Student: The target is a response regulator transcription factor from Microbacteriaceae, possibly just one domain of it.

Its sequence is: LIATAAPHLGGRQTDDAERALADLTAREREIFQLIGQGRTNGEIAAALHLSDSTVKAHVGRVLSKLELRNRVDAVIRAYELGVVGH

The starting binder, a 92-residue minibinder, is: SNNDEEEEIVHTKDPGELYRILDKIIERALRNREVKRYYILIMQKTRRRLSVERIRRRILRRLRRRGLHNASVEVYYTGIPYLIKIVIDFSQ

Backbone model:
Amino acid sequence: LIATAAPHLGGRQTDDAERALADLTAREREIFQLIGQGRTNGEIAAALHLSDSTVKAHVGRVLSKLELRNRVDAVIRAYELGVVGH
Amino acid sequence: SNNDEEEEIVHTKDPGELYRILDKIIERALRNREVKRYYILIMQKTRRRLSVERIRRRILRRLRRRGLHNASVEVYYTGIPYLIKIVIDFSQ
Repeated sequence: LIATAAPHLGGRQTDDAERALADLTAREREIFQLIGQGRTNGEIAAALHLSDSTVKAHVGRVLSKLELRNRVDAVIRAYELGVVGH
Repeated sequence: SNNDEEEEIVHTKDPGELYRILDKIIERALRNREVKRYYILIMQKTRRRLSVERIRRRILRRLRRRGLHNASVEVYYTGIPYLIKIVIDFSQ
């Protein structure tokens, strides 16, 4: 039957993660992962060869797209979605 | 705007160090009266389980010593091992 084990074993969680991240660009996903690691904007800027102001703008867009109030909640969400450590 | 909110991410392996860092964050918050709410995330680097209740009581005790009996403090496990969230709200 279609709904045997696969929908229950994480396909649902994978679908939820893909939906949550669907609106992020590739660069925004990179920034989100670095946020999840607890990196500062300066460390993100250095890692991605961007200015601090560009990183700040990207962080703002990530927070907005994921409907997150602040960076603390972004770290928690990154862990919940399983994207920390990739 | 979010000018009245501040955020702090604390990386720590040592519970003693954690309490010293928290004390410094609280003292800074008390000197900056424009901030109404602090969000603090503790990112532990060890498996030692910290007591959210002990952390909450320590923060409240420090605030009360400084005459701030109206602040609300929430400390909770996030459901993610090694991540503890703290919210201190001074807008009371």

How does it sit?

Tutor: Every structure and outcome here comes from computation, with nothing measured in an experiment. The binder lays its strands against a target helix and the neighboring loops. Binder L41, M43, T78, I80 and L83 cover a largely hydrophobic patch formed by target V72, V75, I76 and Y79. Binder E5 and K85 make salt bridges with target R69 and D73, respectively. Binder Y39 hydrogen bonds to target R69, and R37 lies near that same arginine. From the first strand, E7 and H11 hydrogen bond to the target backbone at R71 and G38.

Student: What happens with L to Y at position 41, on the binder's second strand?

Tutor: That is expected to reduce affinity greatly. L41 rests against target V72, V75 and I76, whereas the mutant has no reliable predicted placement. A large ring with a polar hydroxyl probably fits this hydrophobic spot poorly.

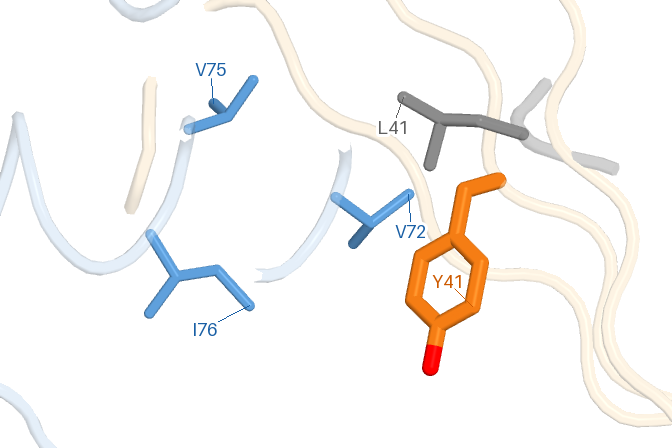
L to Y at position 41 beside target V72, V75 and I76, with the old side chain gray, the new one orange and target residues blue. Throughout, dashed lines are the polar contacts of just the one model drawn; some don't hold up in repeat predictions, and the text doesn't count them.

Student: How about L to V at position 41, T to A at 78 and L to K at 83 together?

Tutor: The calculation strongly disfavors them. All three original residues touch target I76, and L83 also meets Y79. The mutant yields no dependable arrangement. Shrinking two side chains and charging a third may strip the patch of its cover, though their effects cannot be separated.

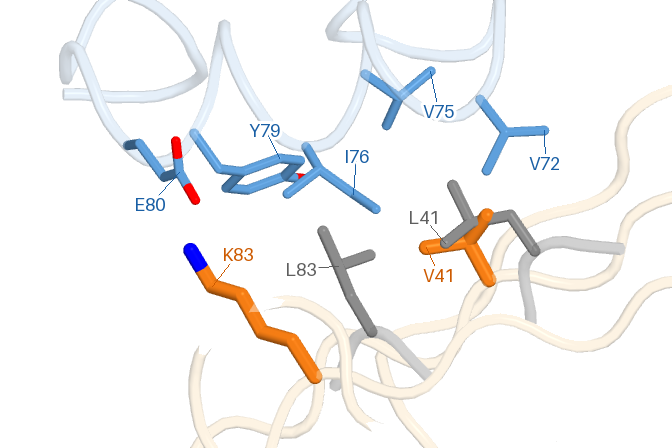
L to K at position 83 and L to V at 41, with target V72, V75, I76, Y79 and E80.

Student: And K to R at position 85, on the fourth strand?

Tutor: It is expected to reduce affinity. Arginine keeps the salt bridge to target D73 but loses lysine's packing against V72 and I76. Binder E7 also parts from target N70, and L83 from I76. Charge alone seems insufficient, and lysine's slimmer shape may matter too.

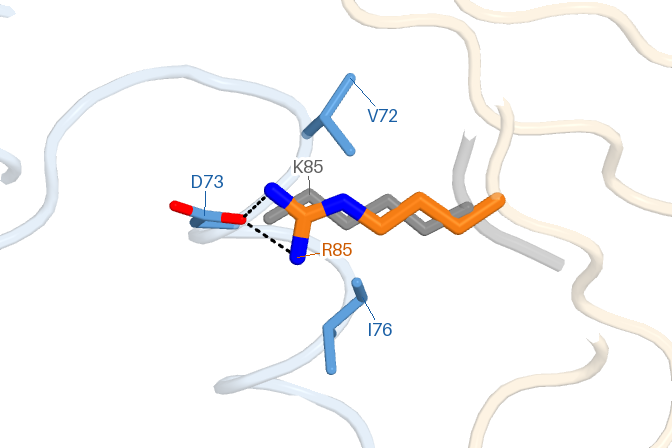
K to R at position 85, with target V72, D73 and I76.

Student: What does M to H at position 43 do?

Tutor: This change is heavily disfavored by the calculation. M43, on the second strand, reaches target G38, V75 and Y79. With histidine, the binder's placement becomes uncertain. A rigid, polar ring may be unable to follow that surface as flexible methionine does.

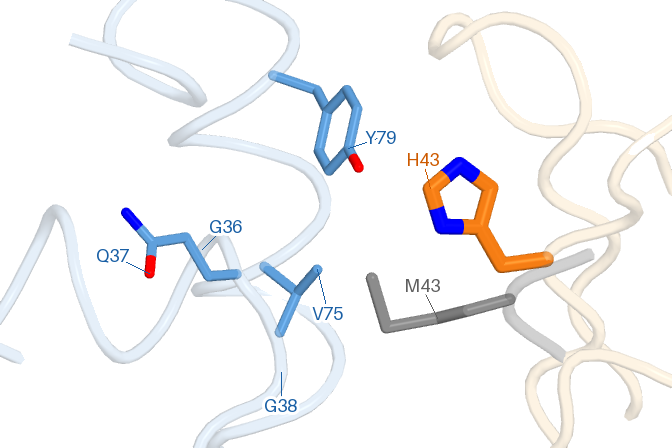
M to H at position 43, laid onto the earlier design's pose, with target G36, Q37, G38, V75 and Y79.

Student: What about Y to D at position 39, on the same strand?

Tutor: It is expected to enhance affinity, so this mutant becomes the working design. Y39 hydrogen bonds to target R69 and touches R69, N70 and V72. Aspartate hydrogen bonds to N70 instead and still touches N70 and V72, while binder R37 now settles against R69. A short hydrogen bond acceptor may suit the start of this helix, despite the like charge of target D73 nearby.

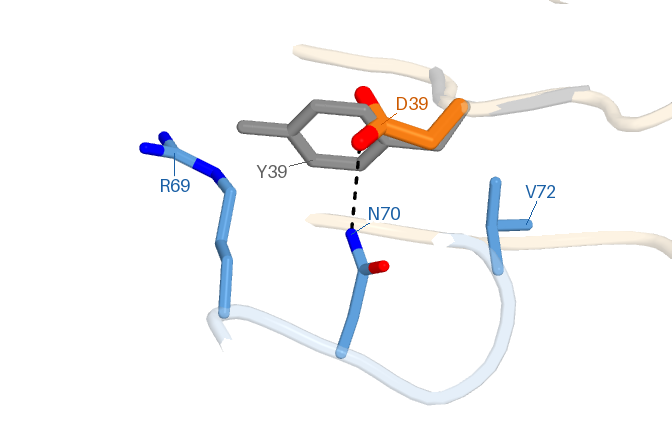
Y to D at position 39, with target R69, N70 and V72.

Student: Suppose we combine N to H at position 3, H to R at 11 and M to R at 43?

Tutor: The calculation disfavors that set. Position 3, in a loop, makes no lasting target contact either way. R11 loses histidine's contact with target G38. R43 gains a hydrogen bond to the backbone of target Q37 but gives up packing on G38, V75 and Y79. The lost packing may outweigh that bond, although no single change can be blamed.

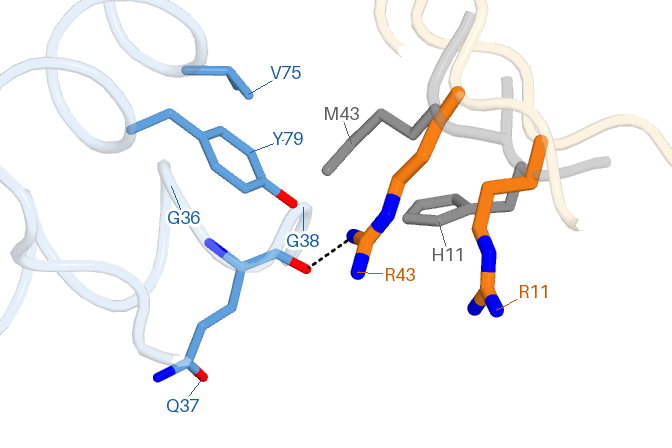
M to R at position 43 and H to R at 11, with target G36, Q37, G38, V75 and Y79.

Student: How does K to D at position 85 fare?

Tutor: Affinity is expected to fall sharply. The salt bridge with target D73 disappears, aspartate only grazes V72, and binder R37 loses its packing on target R69. Replacing a positive partner for D73 with a short, negative one plausibly trades attraction for repulsion.

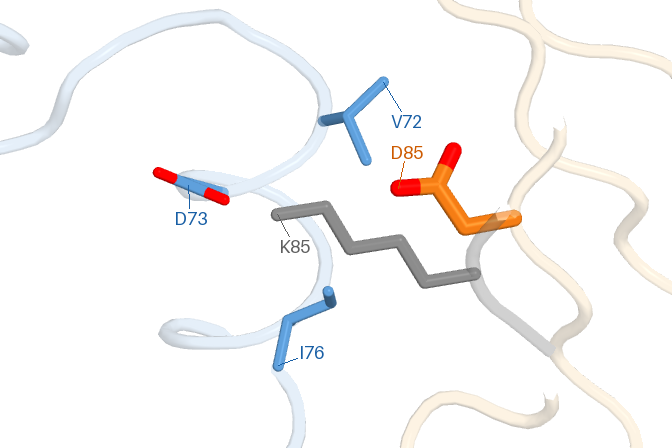
K to D at position 85, with target V72, D73 and I76.

Student: And E to L at position 8, L to M at 41 and L to P at 83?

Tutor: Together they are strongly disfavored by the calculation, which finds no trustworthy pose. In the working design, E8 only brushes target V72, L41 meets V72, V75 and I76, and L83 meets Y79. Proline could disrupt the fourth strand's backbone hydrogen bonding, but the other changes may contribute.

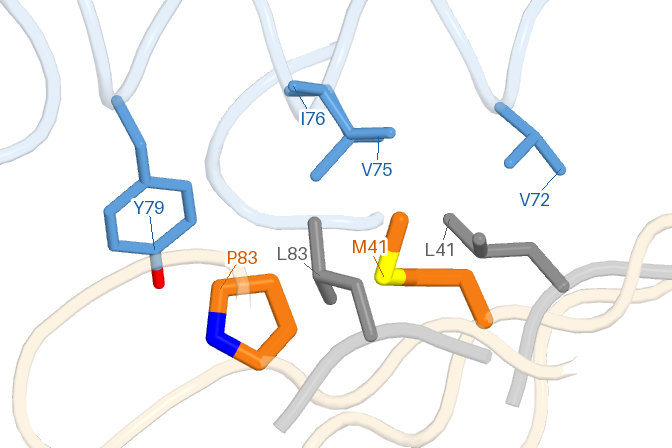
L to M at position 41 and L to P at 83, with target V72, V75, I76 and Y79.

Student: What about R to K at position 37, on the second strand?

Tutor: A reduction in affinity is expected. Both residues put positive charge near target R69, but only arginine packs against it. Binder K85 also loses touch with target V72. Arginines can stack their flat ends despite sharing a charge, which might explain the preference.

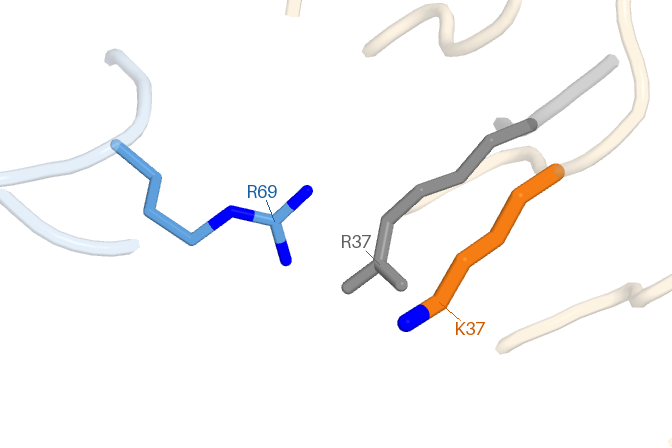
R to K at position 37, with target R69.

Student: What comes of P to E at position 81, in a loop?

Tutor: The calculation favors it, and it joins D39 in the working design. Neither residue holds a steady target contact, but the pose shifts. Binder Y76 gains target I76, T78 moves from target I76 to Y79, and I80 leaves target Y79 and E80. Removing proline may let the loop settle differently, though direct contacts at 81 do not explain the gain.

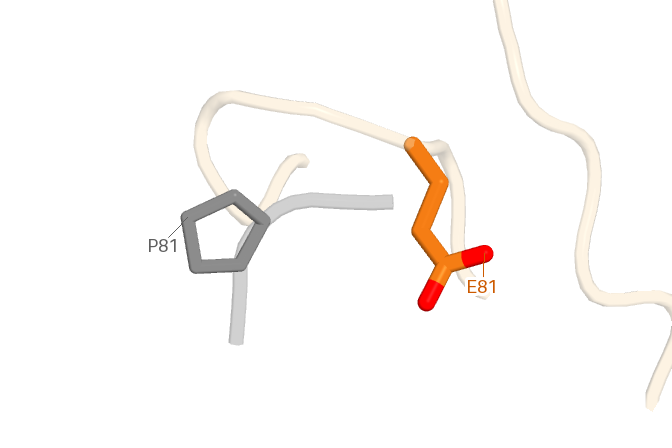
P to E at position 81, with the old binder laid onto the new pose and no target residue close enough to draw.

Student: And H to Q at position 11?

Tutor: Affinity is expected to stay about the same, and the working design keeps histidine. Both side chains touch target G38 and hydrogen bond to its backbone, so glutamine appears able to do the same job.

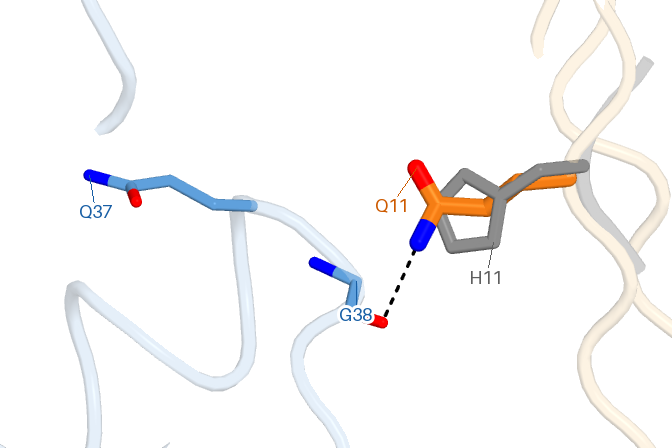
H to Q at position 11, with target Q37 and G38.

Student: How about T to I at position 12, I to A at 40 and Q to L at 44?

Tutor: This trio is expected to enhance affinity, and all three changes enter the working design. Positions 12 and 44, on the first and second strands, have no persistent target contact before or after, and position 40 just skims target V72 in both. Elsewhere, binder E7 gains packing on target N70 and E81 on Y79, while D39 loses its packing on N70. The benefit may be indirect, through how the strands sit, and cannot be assigned to one change.

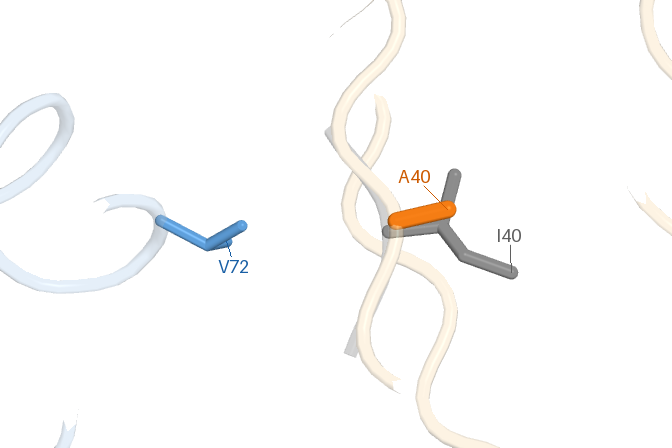
I to A at position 40, with target V72.

Student: What does E to L at position 7 do?

Tutor: It is disfavored by the calculation. E7 touches target N70 and V72 and hydrogen bonds to the backbone of R71. Leucine retains only the N70 contact, and binder E81 slips off target Y79. Leucine's side chain cannot accept a hydrogen bond, which probably accounts for part of the loss.

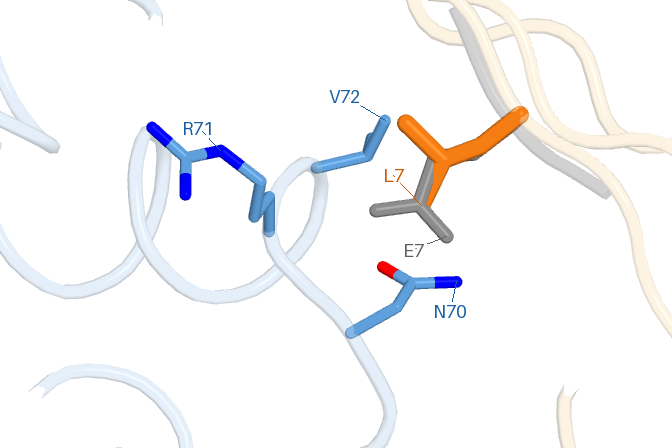
E to L at position 7, with the old binder laid onto the new pose and target N70, R71 and V72 drawn.

Student: And E to K at position 5, E to S at 7 and L to V at 41?

Tutor: A large drop in affinity is expected. K5 loses the salt bridge to target R69, and S7 keeps only the N70 contact. V41 still meets target V72 and V75. Binder I9, D39 and L83 gain packing on target V75, N70 and I76, respectively, while E81 leaves Y79. Losing both acidic anchors is a plausible cause, but valine may share the blame.

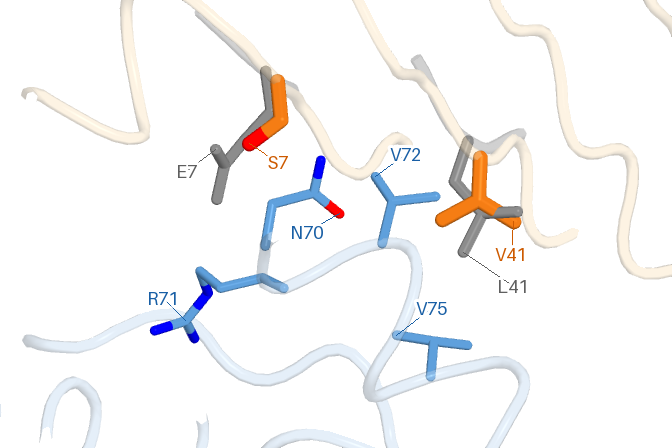
E to S at position 7 and L to V at 41, with target N70, R71, V72 and V75.

Student: What about R to H at position 37?

Tutor: That change is expected to reduce affinity. Histidine scarcely reaches target R69, and binder E81 loses target Y79. Binder D39 gains a salt bridge with R69, and L83 touches target I76, apparently without compensating. As with lysine, arginine's packing on R69 is missing.

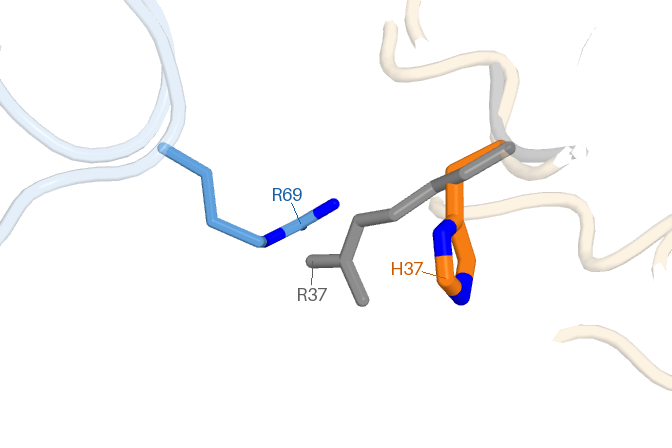
R to H at position 37, with the old binder laid onto the new pose and target R69 drawn.

Student: And L to Q at position 41?

Tutor: The calculation disfavors it by a wide margin. Leucine lies against target V72 and V75, while the mutant has no convincing placement. Glutamine is similar in size, so burying its polar amide against two valines is the likely problem.

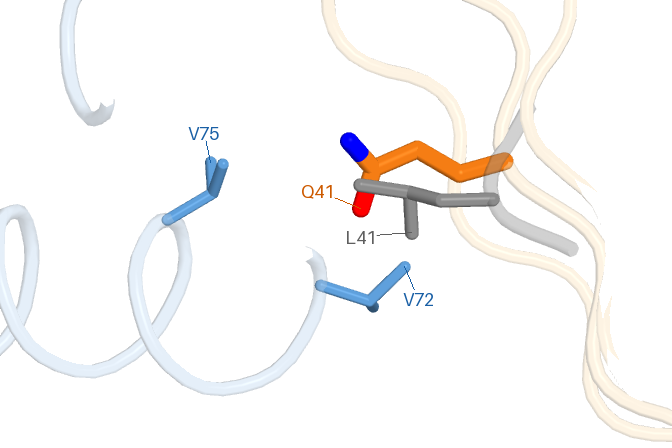
L to Q at position 41, with target V72 and V75.

Student: Which design comes out best overall?

Tutor: The working design carrying I12, D39, A40, L44 and E81. Its predicted interface is confident, and the calculation favors it greatly over the start.

Its sequence is: SNNDEEEEIVHIKDPGELYRILDKIIERALRNREVKRYDALIMLKTRRRLSVERIRRRILRRLRRRGLHNASVEVYYTGIEYLIKIVIDFSQ

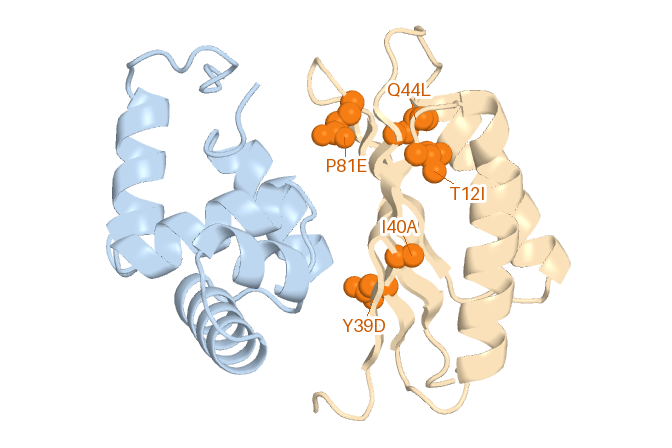
The whole final complex, with the target pale blue, the binder pale orange and side chains that differ from the start as orange spheres.

Student: So what does this target want from a binder?

Tutor: The predictions favor a hydrophobic center, with binder L41 on target V72 and V75, and M43 on G38 and V75. Binder Y76 covers target I76, while T78, E81 and L83 gather around Y79, with E81 also hydrogen bonding to it in the final model.

Around that center, they favor well-placed polar groups: E7 for the target's R71 backbone, histidine or glutamine at 11 for its G38 backbone, and a short aspartate at 39 for N70. Lysine at 85 pairs with target D73 while packing on V72 and I76. Arginine at 37 lies against target R69, which also pairs with binder E5, though that bridge is never tested alone.

They argue against bulky or polar replacements at 41, histidine at 43, an acid at 85, losing the hydrogen bond at 7, and swapping lysine and arginine at 37 or 85. Positions with little direct contact deserve attention too, since changes there can improve how the binder is predicted to sit.